# Shaping an antibody against a Sphingobacterium ASCH domain

A loop tryptophan marks this site on the ASCH domain-containing protein from Sphingobacterium, with hydrophobic helix residues nearby and charged side chains around them.

Target: MEHINFSKNWNNKLDCEAFTTLRMPNERYKTGQVFEITLNEESKGCATLVAIKYINLEDITEYIARLDTGCSAEDCKNLIRDIYPKADFTQQRLAYLLFVKSKDN

Starting antibody Fv: VH: EVQLVQSGAEVKKPGSSVKVSCKASGYGLSDATISWVRQAPGQGLEWMGEIVAYNGILYYAQKFQGRVTITADESTSTAYMELSSLRSEDTAVYYCARGEDDPGKAEYWGQGTLVTVSS VL: NFMLTQPHSVSESPGKTVTISCTRSSGSITDGAVQWYQQRPGSAPTTVIYRNTERASGVPDRFSGSIDSSSNSASLTISGLKTEDEADYYCQSVDKETKTDVFGGGTKLTVL

The two are predicted to dock like this:
């Protein structure tokens, strides 16, 4: 089973039925795939990757940033620049992943 | 839980090469950056280079350019650092460290590998 | 590459507060996020602060990080010192021009 880890529960989003994350593109991200969700390597259950959108760093909006991280758009962009300090975001797009939690039944 | 387990200590002669391994347990390497940092006895931490595992991009410190080779094998969840043309001043503990590709920073270090270069 | 300069050693009594500085030699301290690492004798380093001010998971809130643009420096502050805080501490930042990481020289903290 694929796995995706979070170092922090930004905006408490992992407590919601659906949540997003911004990651570098990776071939393991396939729509329909079930992921084990972990927070600091502790399981938070499973979620299905239901959509992927490829966006430029500069196209991150207040809608994306506030829901994904709880930060303003500029703070979210700076967070991503700090995570990937060597990336050239004029040439590198991000994968905007949408997860929906598995039903309890 | 993620752990980085490095290969055992090595004793090497000057002019030879050493290849240190770093195996990730738990969740593998496909979403990580693996950095290599060394520490000579009684000295500070010195960054050597890194591999961005998801795209294979390599960055090296200028001091080690031409002597260090960093690789990763996703199928075995193992990263490698090879240092060639060894000198006595290369005697150090060599650490690997794993960075997450999530909003956060590297939180896991290997246990270290002592490489002793002596005649 | 720029240099990150730390005091070689600092000491303070249990229960008191210590601050370890990290001064960037060229360019702005704000050009790259600053991390702080703790290394106890015989052990691998562990992250205590990342992105200038964020505590790593499991790090007590008596550890804090800050940036001072006017002195071109970062600081690690440890309040309520405990004997287990005795360790070497390193700051680190990225040189975005050369795509390399730079460590400070390290600071030995002694808790007397």
């Amino acid at each position: 089973m694929e796995h995706i880890n979070f170092s922090k529960n930004w905006n408490n989003k992992l407590d919601c039925e659906a949540f997003t994350t911004l990651r570098m593109p990776n071939e393991r991200y396939k729509t329909g795939q079930v992921f084990e969700i972990t927070l600091n390597e502790e399981s938070k259950g499973c979620a299905t990757l239901v959509a992927i959108k490829y966006i430029n760093l500069e196209d991150i909006t207040e809608y994306i940033a506030r829901l994904d991280t709880g930060c303003s758009a500029e703070d979210c962009k700076n967070l991503i620049r700090d995570i990937y300090p060597k990336a050239d975001f004029t040439q590198q797009r991000l994968a905007y992943l949408l997860f929906v939690k598995s039903k309890d039944n | 839980e993620v752990q980085l387990v490095q290969s055992g200590a090595e004793v090497k002669k000057p002019g030879s090469s050493v290849k240190v391994s770093c195996k990730a347990s738990g969740y593998g390497l496909s979403d990580a950056t693996i950095s290599w940092v060394r520490q000579a006895p009684g000295q500070g931490l010195e960054w050597m280079g890194e591999i961005v595992a998801y795209n294979g991009i390599l960055y090296y410190a200028q001091k080690f350019q031409g002597r260090v080779t960093i690789t990763a094998d996703e199928s075995t969840s193992t990263a490698y650092m090879e240092l060639s043309s060894l000198r006595s001043e290369d005697t150090a503990v060599y650490y690997c460290a794993r960075g997450e590709d999530d909003p956060g920073k590297a939180e896991y270090w290997g246990q270290g590998t002592l490489v002793t270069v002596s005649s | 590459n720029f240099m990150l300069t730390q005091p070689h050693s600092v000491s303070e009594s249990p229960g008191k507060t210590v601050t370890i500085s990290c001064t960037r030699s060229s360019g702005s301290i704000t050009d790259g996020a600053v991390q702080w690492y703790q290394q106890r004798p015989g052990s691998a380093p562990t992250t205590v602060i990342y992105r200038n001010t964020e505590r790593a998971s499991g790090v007590p809130d008596r550890f804090s990080g800050s940036i001072d643009s006017s002195s071109n420096s970062a600081s690690l502050t440890i309040s309520g010192l405990k004997t287990e805080d005795e360790a070497d501490y390193y700051c680190q930042s990225v040189d975005k021009e050369t795509k390399t990481d730079v460590f400070g020289g390290g600071t030995k903290l002694t808790v007397l």

Every structure and outcome here is computed from a predicted interface, with nothing measured. Antibody residues are labelled heavy or light and numbered sequentially along each chain.

## The heavy-chain loops

What does heavy D31→A do in CDR-H1?

Result: The calculation favors it, and it becomes the baseline. Aspartate forms a salt bridge with target R28, whereas alanine only grazes N26 and R28. Hydrogen bonds from CDR-H3 to target S7 and W10 also disappear, so the contacts do not explain the gain.

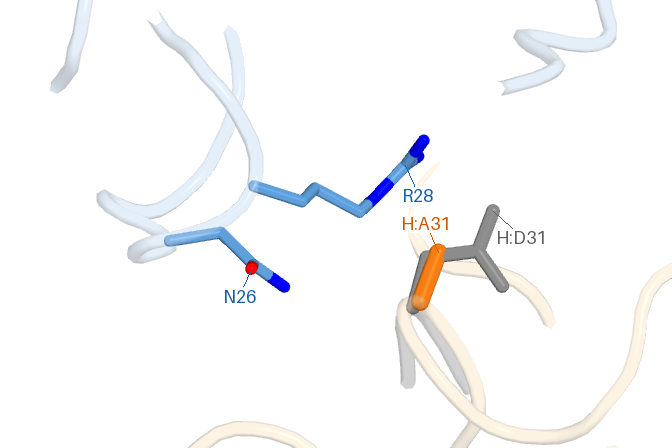
Heavy D31→A near target N26 and R28, with the old side chain gray, the new one orange and target residues blue. Here and below, any dashes link polar atoms that lie close in one sampled model; a bond that most other predictions lack is treated as absent in the text.

How does heavy P103→Y fare in CDR-H3?

Result: It is about level with the baseline and is not kept. Proline rests against target W10 and I83. Tyrosine contacts W10, L22, D68, T69, L79 and I80, and hydrogen-bonds to D68 and the L22 backbone. The cost of burying polar groups may offset the extra packing.

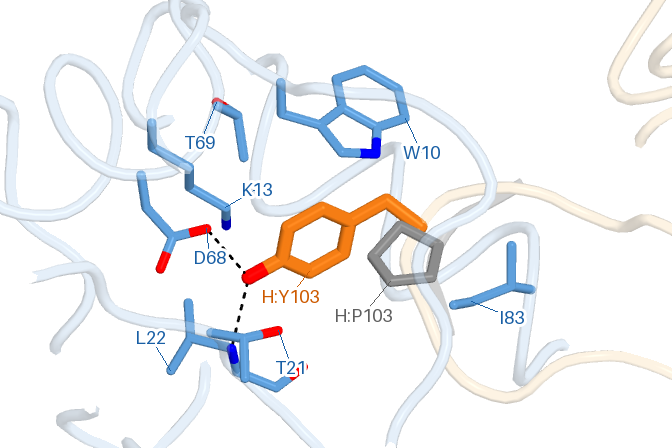
Heavy P103→Y among target W10, L22, D68, T69 and I83.

What follows from heavy N55→L in CDR-H2?

Result: The calculation is indifferent, so asparagine stays. It has no stable target contact, and leucine merely brushes target M24 and P25, probably burying too little surface to matter.

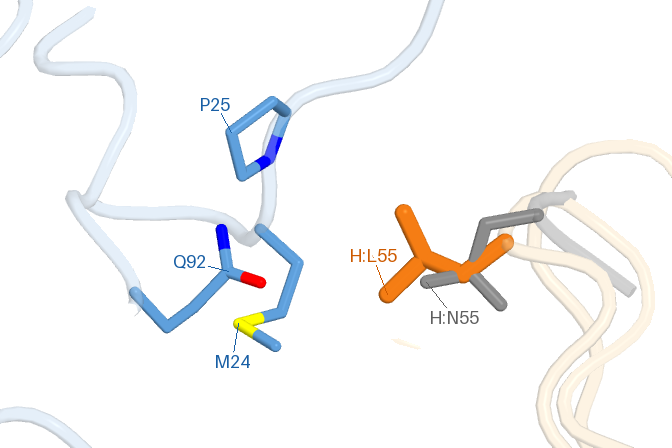
Heavy N55→L near target M24, P25 and Q92.

## CDR-H2 and the light-chain loops

What happens when heavy Y54→F accompanies light A33→L in CDR-L1?

Result: Little changes, and neither is kept. Without its hydroxyl, the CDR-H2 ring shifts its packing from target M24 to N26. Light L33 lies against target D82 as alanine does, so its added bulk finds no hydrophobic partner.

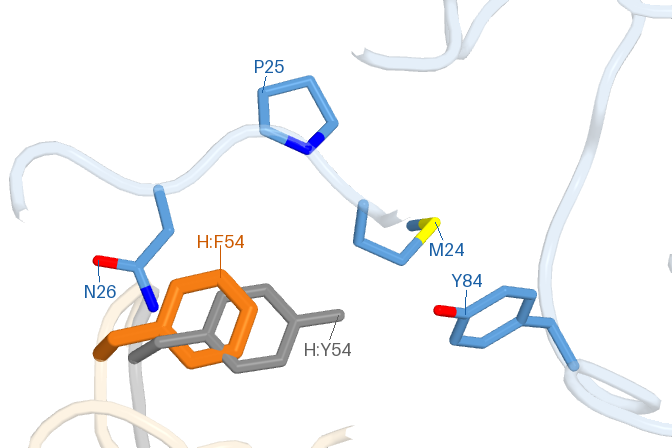
Heavy Y54→F beside target M24, P25, N26 and Y84.

How does light K96→L affect CDR-L3?

Result: This mutant is disfavored and dropped. Both side chains rest on target P85, so the contacts offer no clear cause. Lysine may simply suit a partly exposed position better than leucine.

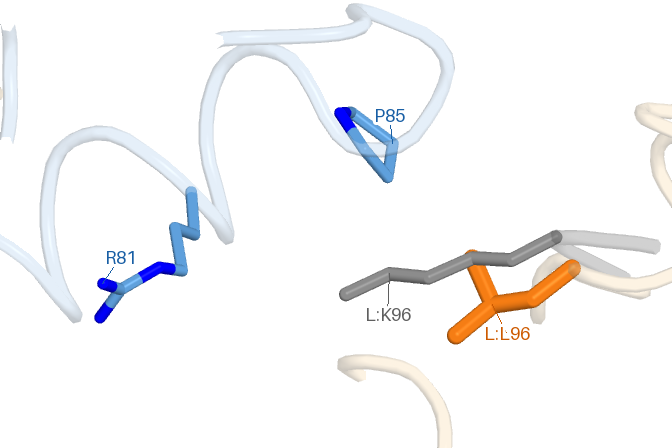
Light K96→L near target R81 and P85.

## CDR-H1 with its neighboring loops

What if heavy A31→D is paired with heavy G104→D?

Result: The pair is neither favored nor disfavored, and the baseline stands. Heavy D31 recovers its salt bridge to target R28. In CDR-H3, glycine skims target S7 and I83, while aspartate skims only I83. Their separate effects remain unresolved.

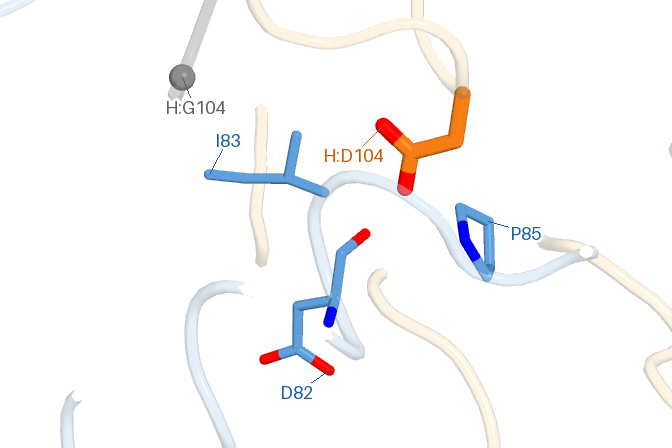
Heavy G104→D near target D82, I83 and P85, with the old binder laid onto the new pose.

What if heavy A31→Q is paired with heavy P103→W?

Result: The pair is favored, and both substitutions enter the baseline. Glutamine reaches further than alanine, lying against target R28 and hydrogen-bonding to it and to the backbone of target H3.

Tryptophan keeps proline's contacts with target W10 and I83 and adds L22, T69, L79 and I80. It also hydrogen-bonds to Y84, to the L22 backbone and, through its own backbone, to S7. A broad indole plausibly suits this largely hydrophobic pocket. Nearby, heavy D101 trades its salt bridge with target R23 for hydrogen bonds to R23, Y84 and the M24 backbone. Neither substitution is tested alone, so the credit belongs to the pair.

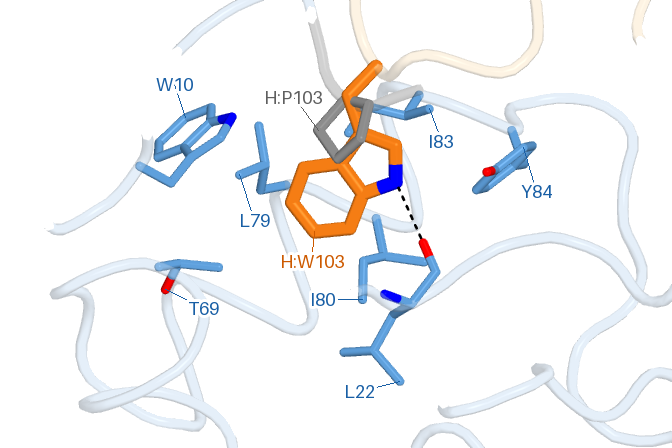
Heavy P103→W among target W10, L22, T69, L79, I80, I83 and Y84.

How do heavy Q31→D and heavy Y54→F fare together?

Result: The calculation strongly disfavors them, and both are discarded. Aspartate forms a salt bridge with target R28 and hydrogen bonds with N26 and Y29, but gives up the backbone bond to target H3. Phenylalanine keeps target N26 and exchanges M24 for P25. CDR-H3 also loses bonds to target M24 and N5, suggesting a disturbance that spreads beyond the substituted loops.

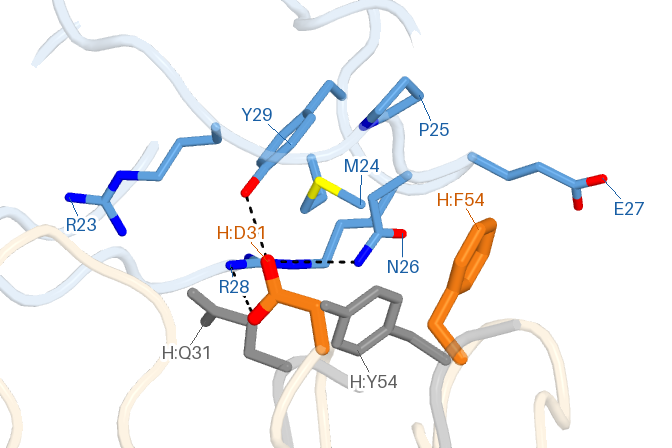
Heavy Q31→D and Y54→F beside target M24, P25, N26, R28 and Y29.

What do heavy Y54→H and heavy Y59→K do in CDR-H2?

Result: They are strongly disfavored, so both tyrosines stay. Histidine retains target N26 but loses M24. Heavy Y59 lies against target K86, whereas lysine finds no lasting contact, perhaps because the positive charges repel.

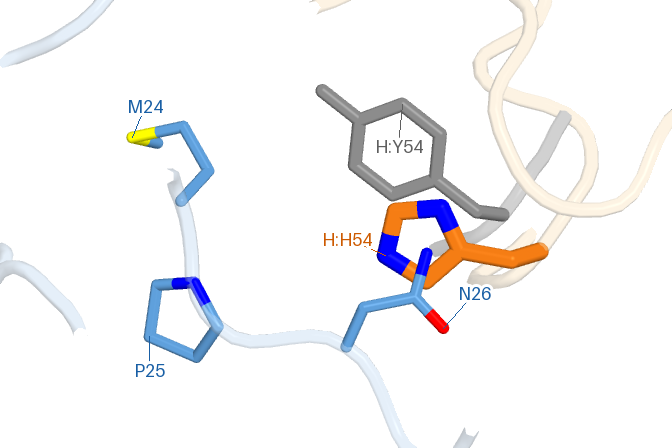
Heavy Y54→H beside target M24, P25 and N26.

## CDR-H3 and the adjoining light chain

What comes of heavy W103→Y with heavy G104→D?

Result: The calculation disfavors this mutant, leaving the baseline unchanged. Tyrosine gains a hydrogen bond to target D68 but lacks tryptophan's packing with L22 and I80 and its bonds to S7 and Y84. Aspartate touches target S7 without glycine's backbone hydrogen bond. Either change could contribute.

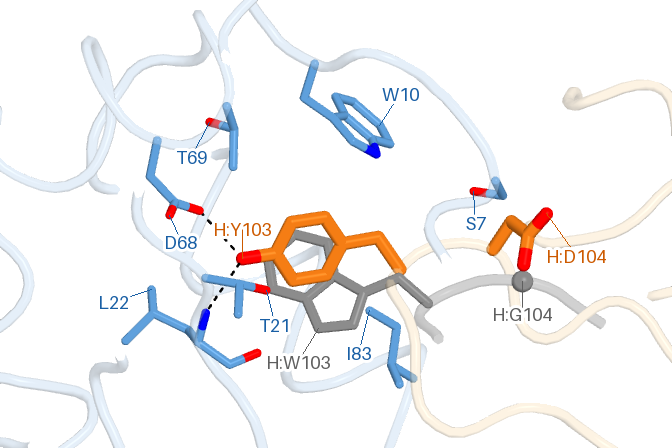
Heavy W103→Y and G104→D with target S7, W10, L22, D68, T69 and I83.

What about heavy W103→Y with light T53→N in CDR-L2?

Result: This pair is disfavored and set aside. Neither light-chain side chain holds a target contact. Tyrosine again bonds to target D68, this time losing I83 along with the S7 and Y84 bonds. The pocket is the likelier source of the penalty, though an indirect light-chain effect is possible.

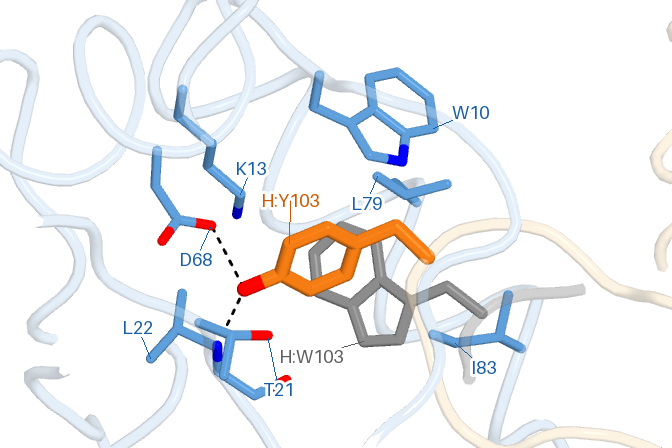
Heavy W103→Y among target W10, L22, D68, L79 and I83.

How does heavy G104→D combine with light A33→L?

Result: The combination is disfavored, and neither is retained. Leucine meets target D82 more fully than alanine, but the backbones at heavy 102 and 104 each lose a hydrogen bond to target S7. Glycine's flexibility may help the loop make those bonds.

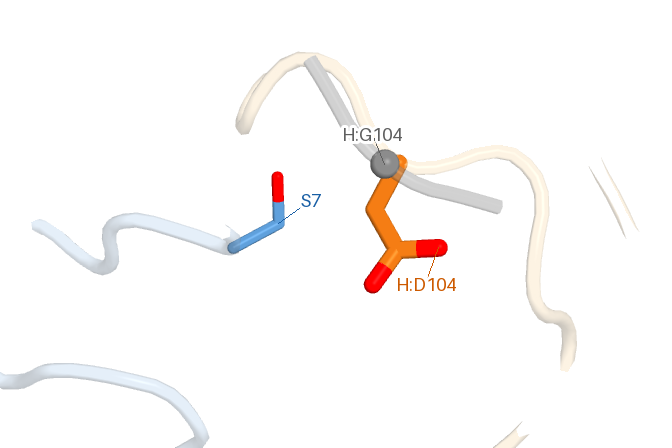
Heavy G104→D beside target S7.

And heavy W103→Y with light A33→L?

Result: The calculation strongly disfavors the pair, and the baseline holds. Leucine again presses against target D82. Tyrosine bonds to target D68 but loses I80 and the bonds to S7 and Y84, while heavy D101 returns to its salt bridge with target R23. The contacts do not clearly explain why this penalty exceeds those of the other tyrosine pairs.

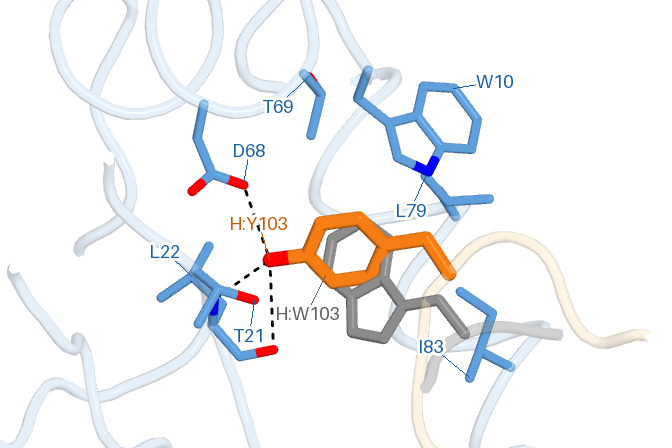
Heavy W103→Y among target W10, L22, D68, T69, L79 and I83.

What does heavy G104→T do alone?

Result: It is disfavored, so glycine remains. Threonine loses the backbone bond to target S7 and only grazes I83, and heavy D101 rearranges its bonds. A branched side chain probably distorts the loop. The earlier neutral pair containing heavy D104 starts from a baseline where glycine has no S7 bond to lose.

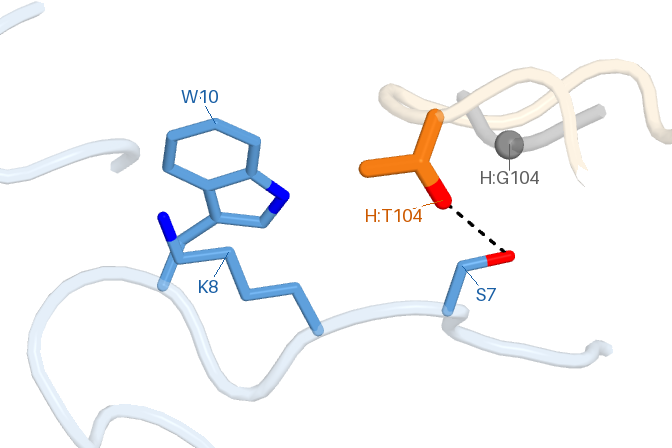
Heavy G104→T near target S7, K8 and W10.

What does heavy A106→V do further along CDR-H3?

Result: It is strongly disfavored and is not adopted. Neither residue makes a stable target contact, yet heavy D101 loses side-chain bonds to target M24 and Y84, and heavy D102 loses its backbone pairing with S7. Valine's bulk may shift the loop from within the antibody.

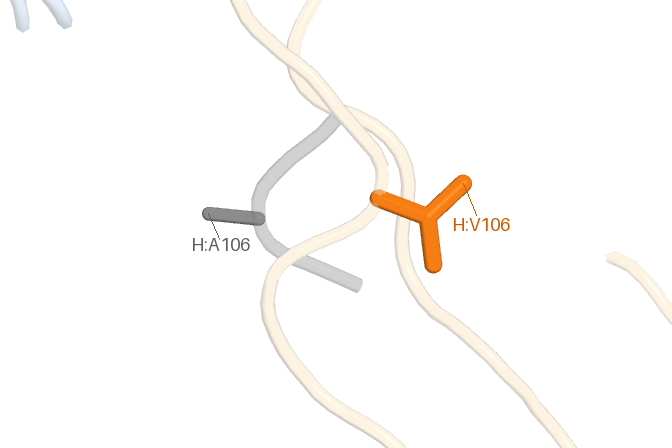
Heavy A106→V, with no target residue close enough to be drawn.

## The whole interface

The best design carries heavy D31→Q and heavy P103→W. The calculation strongly favors it over the start, and its interface is predicted with confidence.

Final design: VH: EVQLVQSGAEVKKPGSSVKVSCKASGYGLSQATISWVRQAPGQGLEWMGEIVAYNGILYYAQKFQGRVTITADESTSTAYMELSSLRSEDTAVYYCARGEDDWGKAEYWGQGTLVTVSS VL: NFMLTQPHSVSESPGKTVTISCTRSSGSITDGAVQWYQQRPGSAPTTVIYRNTERASGVPDRFSGSIDSSSNSASLTISGLKTEDEADYYCQSVDKETKTDVFGGGTKLTVL

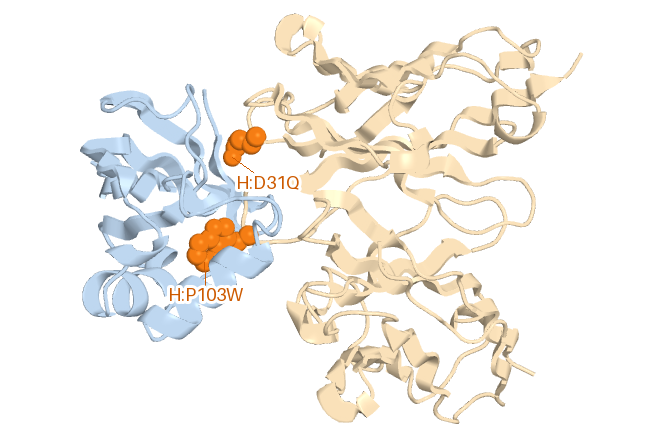
The final complex, with the target pale blue, the binder pale orange and the side chains of heavy Q31 and W103 as orange spheres.

The predictions favor tryptophan at heavy 103, filling the pocket beside target W10, together with a long, neutral hydrogen-bonding glutamine at heavy 31, reaching target H3 and R28. Small residues at heavy 104 and 106 appear to let heavy D101 and D102 bond along target N5, S7, R23, M24 and Y84.

Around this core, the favored design keeps tyrosines at heavy 54 and 59 and lysine at light 96. Acidic heavy E50 and light D101 pair with target K86, which light V94 and K99 also contact.

The predictions argue against added bulk at heavy 104 or 106 in this loop, leucine at light 96, and the tested pairs that replace heavy W103 or the CDR-H2 tyrosines in the final design. Salt bridges to target R23 or R28 do not by themselves signal stronger predicted binding.